# Designing a minibinder for a Corynebacterium ImmA/IrrE family metallo-endopeptidase

Target sequence: MTKSLHDLATLHHIHITWHTGGPKGAWLPSTRQISLRADMSDTQTLCTLAHELGHALQRHHACSDGKQERQADKWAANTLITIDEYAQAELLHDGHPGAIADELGVTRHLVEAWQSIYENQLTLRKAA

Starting binder sequence: MSEKEETKKELKSAMKNAVEQYLILTDTLNKYKNGEVDEEDVIEAIDQFIIASELAIVIAIRYKKILEEEKKKQ

Folding the sequences together gives this model.
């Protein structure tokens, strides 16, 4: 997935850079850059990149608000968590976000975002 | 899992997400016509659909390249 997110950034002329210290990631609209902190795990880097790309592709401000944060998480969750894989992990772990996150290779935060933002999508898939 | 198999799995997943965003957009457009949601909701649904579709296209291009390189080696 990481290669695919880099290719998507390239399609939109978004430059990915690295920094030390400070926030995990930042979307910098004035220079069309995403900056990622270098000291993160592969899982944290993937989820942070997806989140910042959610800001960039939806043209969010540098200082995003709560709505823009939810929109970025919504895109990252939809991109990194498939409904089919989530449904299997949910049955196995009784909806526990930490265990689901480990199985799916994403952060717990992103699983919690998926659960809260997309319950309607889960209802649609299960209601058939 | 090989790069070919991983890319195919990614493509199937991205296509499923694009279809889901298409269905959400269709529903949102119907609700907008009926006065149940506003322009902001439609714009968000359009953005989600566009971005999901672009990711699927990017992965499809990479998968096509993998198949073309395999074909050249045969």
């Amino acid at each position: 997935m990481t290669k695919s997110l880099h290719d998507l950034a390239t399609l939109h002329h978004i430059h990915i850079t690295w920094h030390t210290g400070g926030p995990k990631g930042a979307w910098l609209p004035s220079t069309r850059q995403i900056s990622l902190r270098a000291d993160m795990s592969d899982t944290q880097t993937l989820c942070t990149l997806a989140h910042e790309l959610g800001h960039a592709l939806q043209r969010h401000h540098a200082c995003s608000d709560g709505k823009q944060e939810r929109q970025a998480d919504k895109w990252a969750a939809n991109t990194l968590i498939t409904i089919d894989e989530y449904a299997q992990a949910e049955l196995l772990h009784d909806g526990h976000p930490g265990a689901i996150a480990d199985e799916l290779g994403v952060t717990r935060h992103l699983v919690e975002a998926w659960q809260s933002i997309y319950e309607n999508q889960l209802t649609l898939r299960k209601a058939a | 899992m090989s790069e070919k198999e991983e890319t195919k799995k990614e493509l199937k997943s991205a296509m499923k997400n694009a279809v889901e965003q298409y269905l959400i957009l269709t529903d949102t457009l119907n609700k907008y016509k009926n006065g149940e949601v506003d322009e902001e909701d439609v714009i968000e649904a359009i953005d989600q659909f566009i971005i999901a579709s672009e990711l699927a296209i990017v992965i499809a291009i990479r998968y096509k390249k993998i198949l073309e390189e395999e074909k050249k080696k045969q």

All structures and binding outcomes here are computed predictions, not measurements.

## Contacts along both binder helices

Problem 1. Binder Glu20 forms a salt bridge with target Arg125, and binder Ile51 rests against target Leu57 and Trp75. Could E20L with I51F weaken the interaction?

Solution. Unlikely; the pair is predicted to strengthen it and becomes the running best. Leu20 gives up the salt bridge, while Phe51 keeps both neighbours and adds target His12 and Gln58. The ring probably fills this site better, though neither replacement is tested alone.

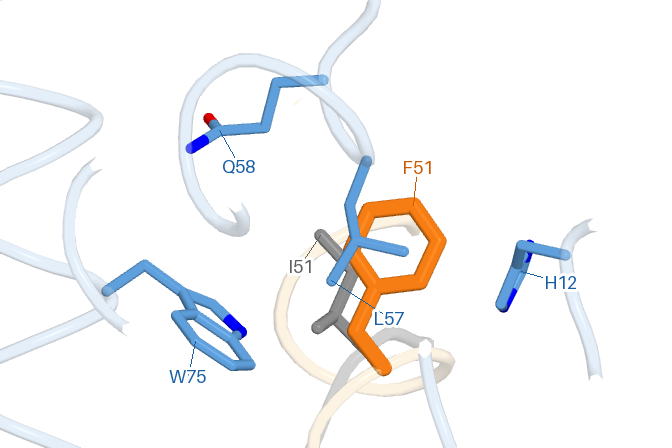
I51F beside target His12, Leu57, Gln58 and Trp75, with the old side chain gray, the new one orange and target residues blue. Each close-up shows one of several predicted models, with close polar atoms joined by dashes; the text counts only contacts that most of the models share.

Problem 2. Binder Ser13 grazes target Thr79 and Thr82, and binder Glu44 hydrogen-bonds to target Gln71. Do S13K and E44F leave binding unchanged?

Solution. No, predicted binding goes up, and both are carried forward. Lys13 hydrogen-bonds to the target's Leu80 backbone, touches its Thr82 and takes over binder Lys9's salt bridge to target Glu85. Phe44 lies against target Gln71. Lysine's reach and the ring's broad surface may both help.

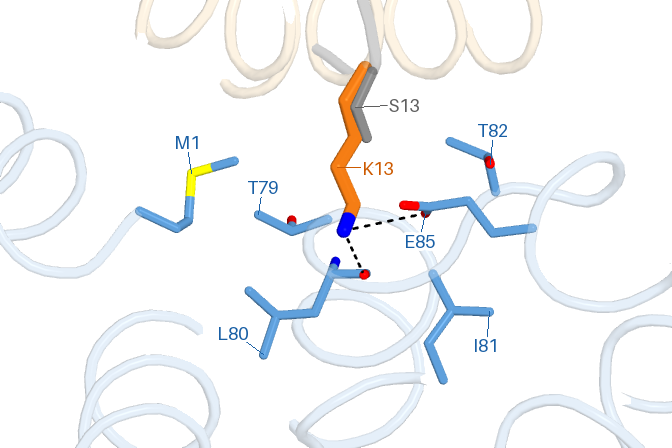
S13K near target Leu80, Thr82 and Glu85.

## Around target Met1 and Lys67

Problem 3. Binder Glu10 hydrogen-bonds to the target's Met1 backbone and Ser4, and binder Glu40 pairs with target Lys67. In what direction, if any, would E10D and E40Q move binding?

Solution. Predicted binding stays put, and so does the running best. The shorter Asp10 holds target Met1 but loses Ser4, and Gln40 finds no lasting partner. The Lys67 salt bridge seems dispensable, perhaps because water competes for those charges.

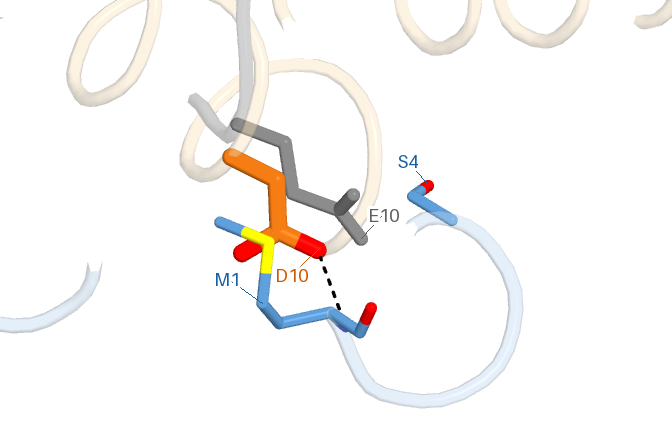
E10D beside target Met1 and Ser4.

Problem 4. Again binder Glu10 meets target Met1 and Ser4, and binder Glu40 meets target Lys67. Can I order E10D with E40I without worrying about losing binding?

Solution. Yes, binding is expected to hold steady, though neither replacement is kept. Asp10 retains its bond to the target's Met1 backbone, and Ile40 makes no stable contact. A nonpolar side chain seems to offer no more here than glutamine does.

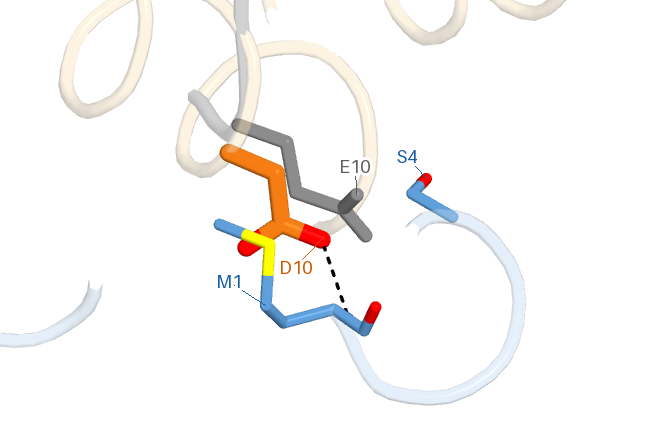
E10D with target Met1 and Ser4.

## Around target Leu11 and His12

Problem 5. Binder Glu10 bonds to target Met1 and Ser4, while binder Glu54 touches target Leu11 and hydrogen-bonds to His12. Does the E10A, E54R variant show enhanced affinity over the running best?

Solution. No, predicted affinity is diminished. Ala10 touches target Met1 but loses both hydrogen bonds, while Arg54 still bonds to target His12. The cost could lie in those lost bonds or in arginine's size and charge.

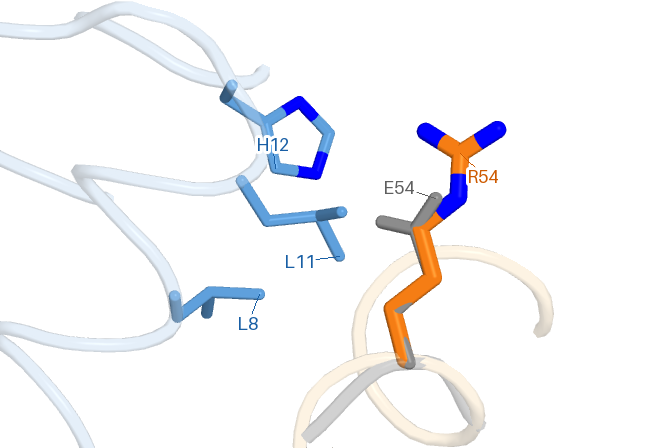
E54R near target Leu8, Leu11 and His12.

Problem 6. Binder Asp27 touches target Leu124, and binder Glu54 meets target Leu11 and His12. Can you tell me if D27G with E54F compromises binding?

Solution. Yes, modelled binding is compromised. Gly27 loses its contact, and Phe54 keeps both neighbours without the hydrogen bond. The ring may suit this partly polar site poorly, and glycine may loosen the binder's first helix.

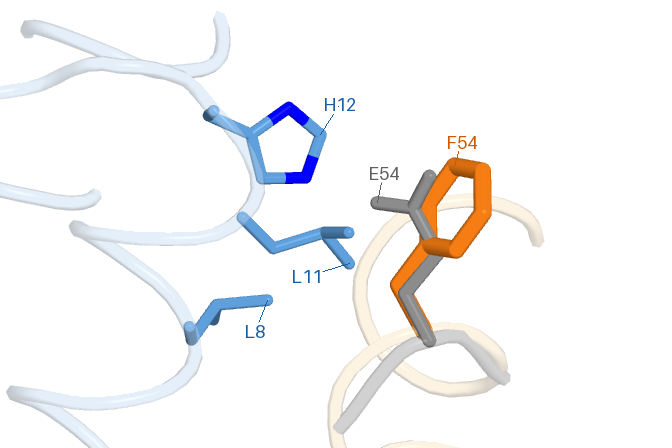
E54F near target Leu8, Leu11 and His12.

## Along the binder's second helix

Problem 7. Binder Phe51 sits against target His12 and Leu57. Binder Arg62 touches target Lys3, hydrogen-bonds to its Ser4 and pairs with its Asp7. Could F51Q and R62Q weaken the interaction?

Solution. Yes, they are predicted to weaken it. Gln51 hydrogen-bonds to the target's Trp75 and Leu57 backbone, while Gln62 only brushes target Lys3. The new bonds apparently cannot repay the combined loss of the ring and arginine's polar contacts.

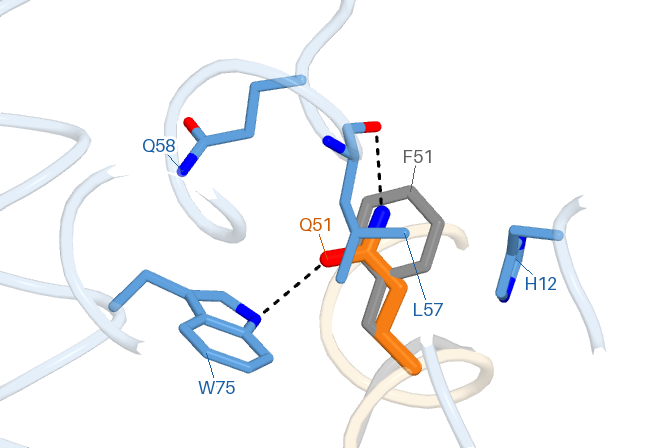
F51Q among target His12, Leu57, Gln58 and Trp75.

Problem 8. Binder Phe51 contacts target His12 and Leu57, and binder Leu55 nestles against target Ser4, Leu5 and Leu8. Do F51Q and L55H leave binding unchanged?

Solution. No, predicted binding goes down sharply. The binder cannot be placed reliably, so its new contacts are unknown. Putting polar side chains at both positions plausibly disrupts the interface's hydrophobic centre.

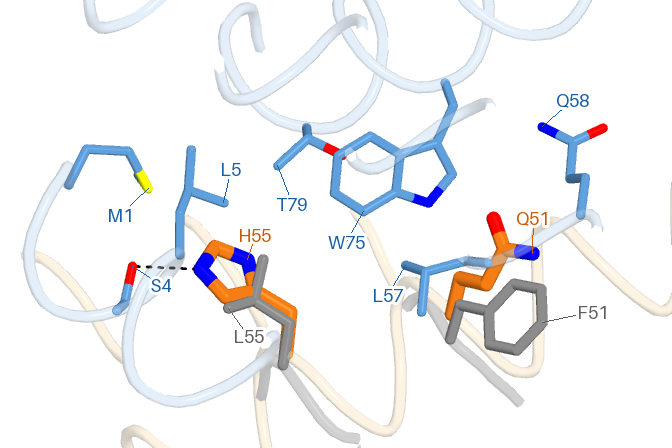
L55H and F51Q with target Ser4, Leu5, Leu57 and Trp75.

Problem 9. Binder Glu40 pairs with target Lys67, and binder Glu54 bonds to target His12. In what direction, if any, would E40Q and E54K move binding?

Solution. Downward, by prediction. Gln40 has no lasting partner, and Lys54 touches target Leu11 and His12 without a hydrogen bond. Since E40Q is tolerated in round 3, the long, positive Lys54 is the likelier cause.

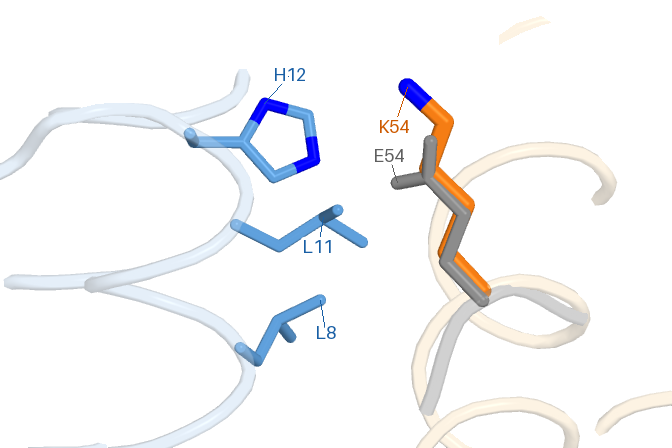
E54K near target Leu8, Leu11 and His12.

Problem 10. Binder Gln48 hydrogen-bonds to target Gln58, and binder Val58 touches target Asp7. Can I order Q48G with V58L without worrying about losing binding?

Solution. Yes, computed binding holds steady, and the running best stands. Gly48 loses contact, while Leu58 reaches target Leu8 as well as Asp7. Either both changes matter little or they offset each other.

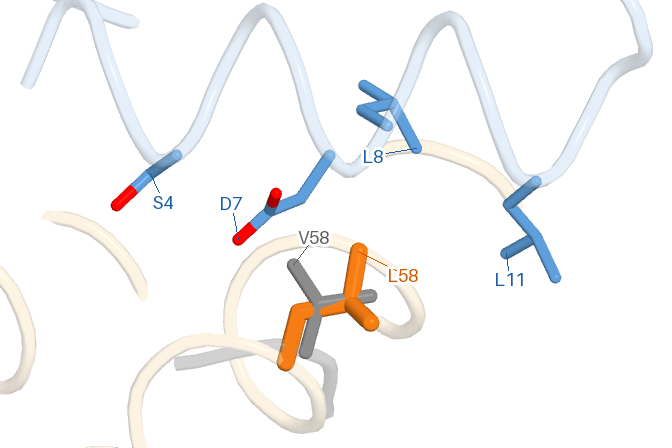
V58L beside target Asp7 and Leu8.

Problem 11. Binder Phe44 rests on target Gln71, and binder Leu55 on target Ser4, Leu5 and Leu8. Does the F44Y, L55P variant show enhanced affinity over the running best?

Solution. No, predicted affinity is greatly diminished, and no trustworthy bound arrangement emerges. Tyrosine adds only a hydroxyl, so suspicion falls on proline, which removes leucine's bulk and lacks the backbone hydrogen-bond donor a helix needs.

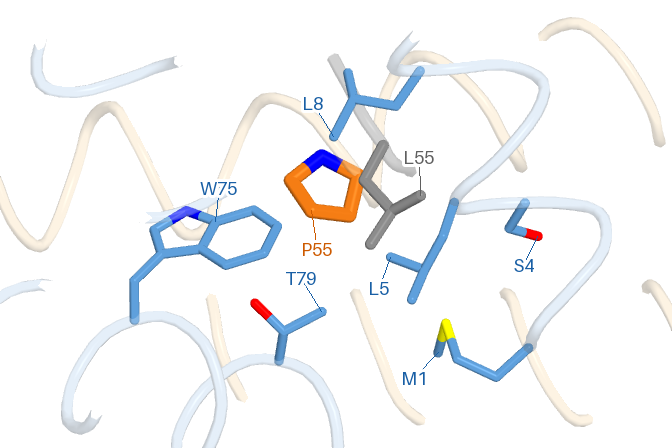
L55P near target Ser4, Leu5 and Leu8.

## Across the two-helix face

Problem 12. Binder Glu10 bonds to target Met1 and Ser4, and binder Glu40 pairs with target Lys67. Can you tell me if E10P with E40D compromises binding?

Solution. Yes, binding is predicted to suffer. Pro10 touches target Met1 without hydrogen bonds, and Asp40 loses the salt bridge. Earlier rounds tolerate losing that bridge, so proline is probably responsible, through lost bonds or helix strain.

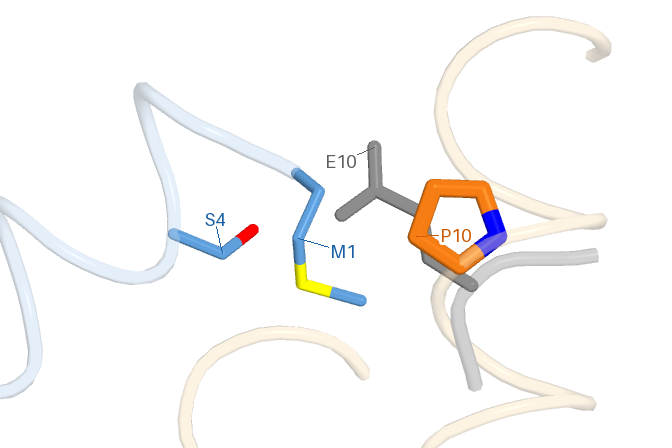
E10P beside target Met1 and Ser4.

Problem 13. Binder Asp47 has no lasting target partner, and binder Gln48 hydrogen-bonds to target Gln58. Could D47N and Q48M weaken the interaction?

Solution. Unlikely; they are expected to strengthen it, and both join the running best. Asn47 only skims target Gln58, while Met48 lies against target Lys74 and Trp75, which binder Phe44 and Phe51 respectively now touch too. Flexible, nonpolar methionine may complete this patch, though removing Asp47's charge could also contribute.

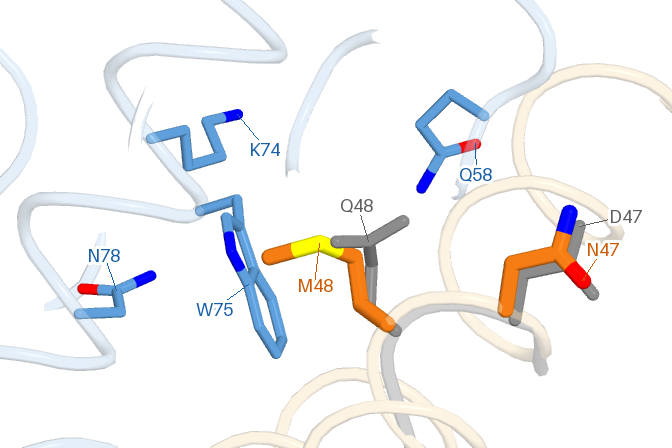
Q48M and D47N near target Gln58, Lys74 and Trp75.

Problem 14. Binder Leu20 leans on target Arg125, and binder Ile59 on target Met1 and Ser4. Do L20W and I59V leave binding unchanged?

Solution. No, modelled binding goes down. Trp20 meets target Ile83 and Gln121 instead, Val59 hardly reaches target Ser4, and binder Lys16 loses target Thr82. Tryptophan may be too bulky here, but its effect cannot be separated from valine's.

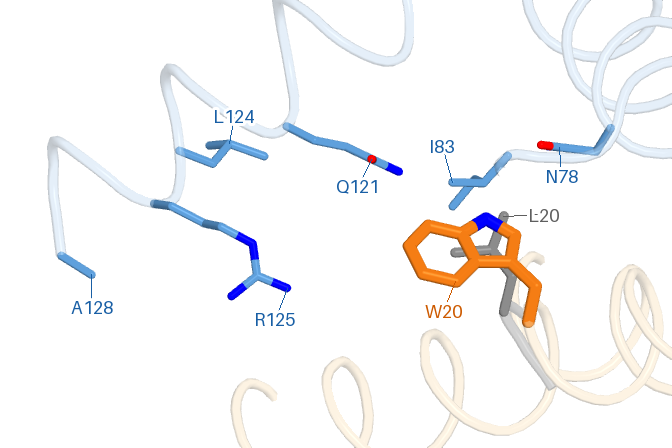
L20W among target Ile83, Gln121 and Arg125.

## Facing the target's N-terminal helix

Problem 15. Binder Glu54 bonds to target His12, and binder Arg62 bonds to target Ser4 while lying near the target's similarly charged Lys3. In what direction, if any, would E54K and R62L move binding?

Solution. Steeply downward, in the prediction. Lys54 still touches target Leu11 and His12, Leu62 only grazes target Lys3, and both hydrogen bonds vanish. Losing polar anchors along the same target helix may compound the damage.

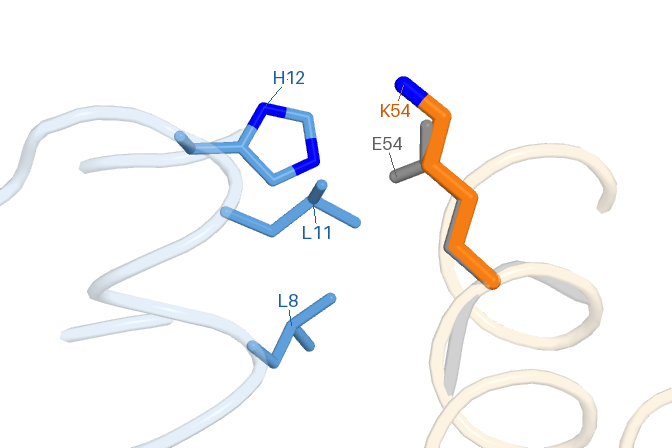
E54K with target Leu8, Leu11 and His12.

Problem 16. Binder Glu10 bonds to target Met1 and Ser4, and binder Val58 touches target Asp7. Can I order E10G with V58E without worrying about losing binding?

Solution. No, a large drop is predicted. Gly10 scarcely contacts target Met1, and Glu58 puts a negative charge beside target Asp7. Repulsion, lost hydrogen bonds and glycine's flexibility could all contribute.

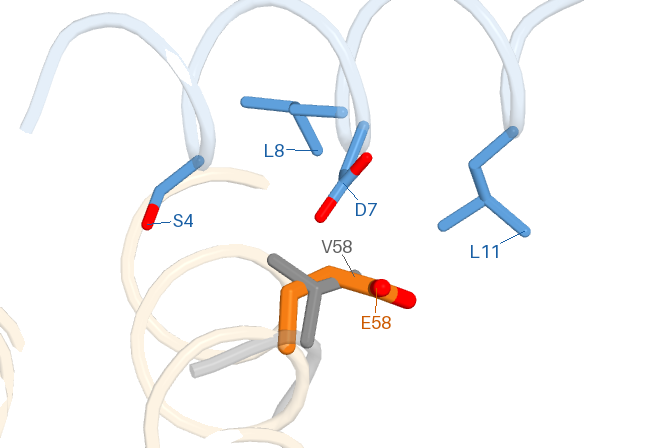
V58E near target Ser4, Asp7, Leu8 and Leu11.

Problem 17. Binder Lys13 engages target Leu80, Thr82 and Glu85, and binder Ile59 touches target Met1 and Ser4. Does the K13V, I59S variant show enhanced affinity over the running best?

Solution. No, predicted affinity is comparable, and neither replacement is kept. Val13 touches target Met1 and Thr82, Ser59 hydrogen-bonds to target Ser4, and binder Glu3 and Lys9 pair with target Lys3 and Glu85 respectively. These contacts may compensate for those lost.

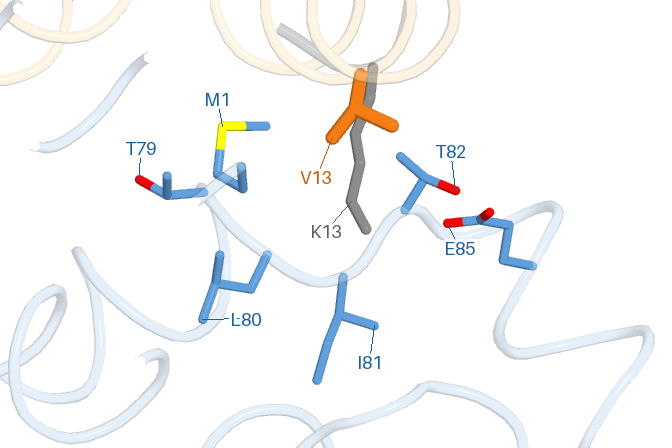
K13V near target Met1, Leu80, Thr82 and Glu85.

Problem 18. Binder Phe44 contacts target Gln58, Gln71 and Lys74, and binder Glu54 meets target Leu11 and His12. Can you tell me if F44Y with E54N compromises binding?

Solution. No, computed binding is intact, and the running best stands. Tyr44 keeps only target Gln71, and binder Met48 shifts to target Gln58. Asn54 preserves glutamate's contacts, including the hydrogen bond, suggesting that modest size and hydrogen bonding matter more here than negative charge.

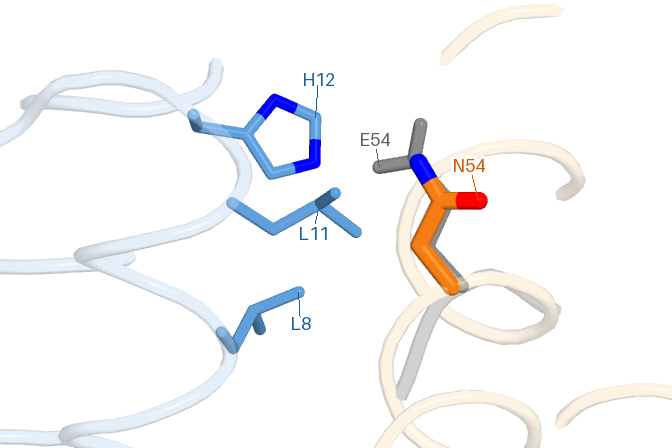
E54N near target Leu8, Leu11 and His12.

## Near the target's C-terminus

Problem 19. Binder Leu23 lightly brushes target Leu124 and Ala128, and binder Asn47 skims target Gln58. Could L23M and N47Q weaken the interaction?

Solution. Unlikely; it is predicted to stay similar, and neither is carried forward. Met23 settles against target Leu124 and Ala128, while Gln47 remains marginal. The added contact may be too peripheral to matter, or be offset by contacts lost at binder Met48 and Ile59.

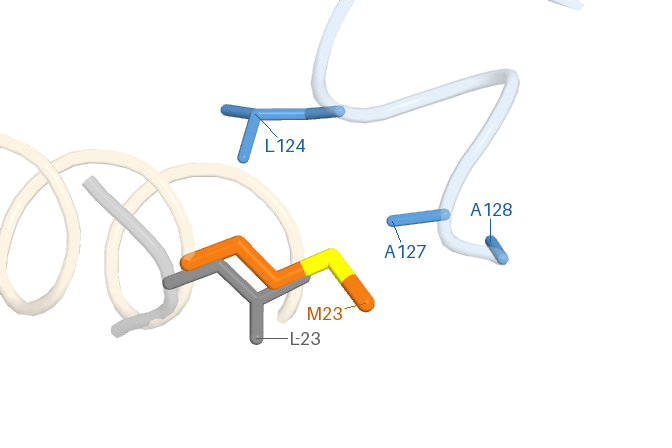
L23M beside target Leu124, Ala127 and Ala128.

## The whole interface

The overall best design comes from round 13 and carries S13K, E20L, E44F, D47N, Q48M and I51F. It is predicted to bind far better than the start, with a confidently modelled interface.

Final binder sequence: MSEKEETKKELKKAMKNAVLQYLILTDTLNKYKNGEVDEEDVIFAINMFIFASELAIVIAIRYKKILEEEKKKQ

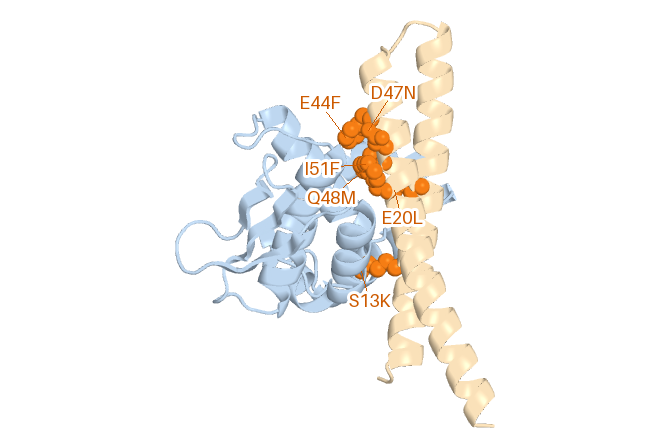
The final complex, with the target pale blue, the binder pale orange and side chains that differ from the start as orange spheres.

The predictions favor a nonpolar stripe on the binder's second helix. Phe44 and Met48 cover the region of target Gln71, Lys74 and Trp75, Phe51 meets target His12, Leu57 and Trp75, and Leu55 meets target Leu5 and Leu8.

Around this stripe they favor polar anchors on the binder: glutamate or aspartate at 10 for the target's Met1 backbone, glutamate or asparagine at 54 for its His12, and arginine at 62 for its Ser4. Binder Lys13 suits target Glu85 but appears replaceable, and binder position 40 can do without its salt bridge.

They disfavor helical prolines, polar residues at binder positions 51 and 55, bulky or positive residues at 54, a negative charge at 58, and possibly tryptophan at 20. Because replacements come in pairs throughout, each single-position preference remains an inference.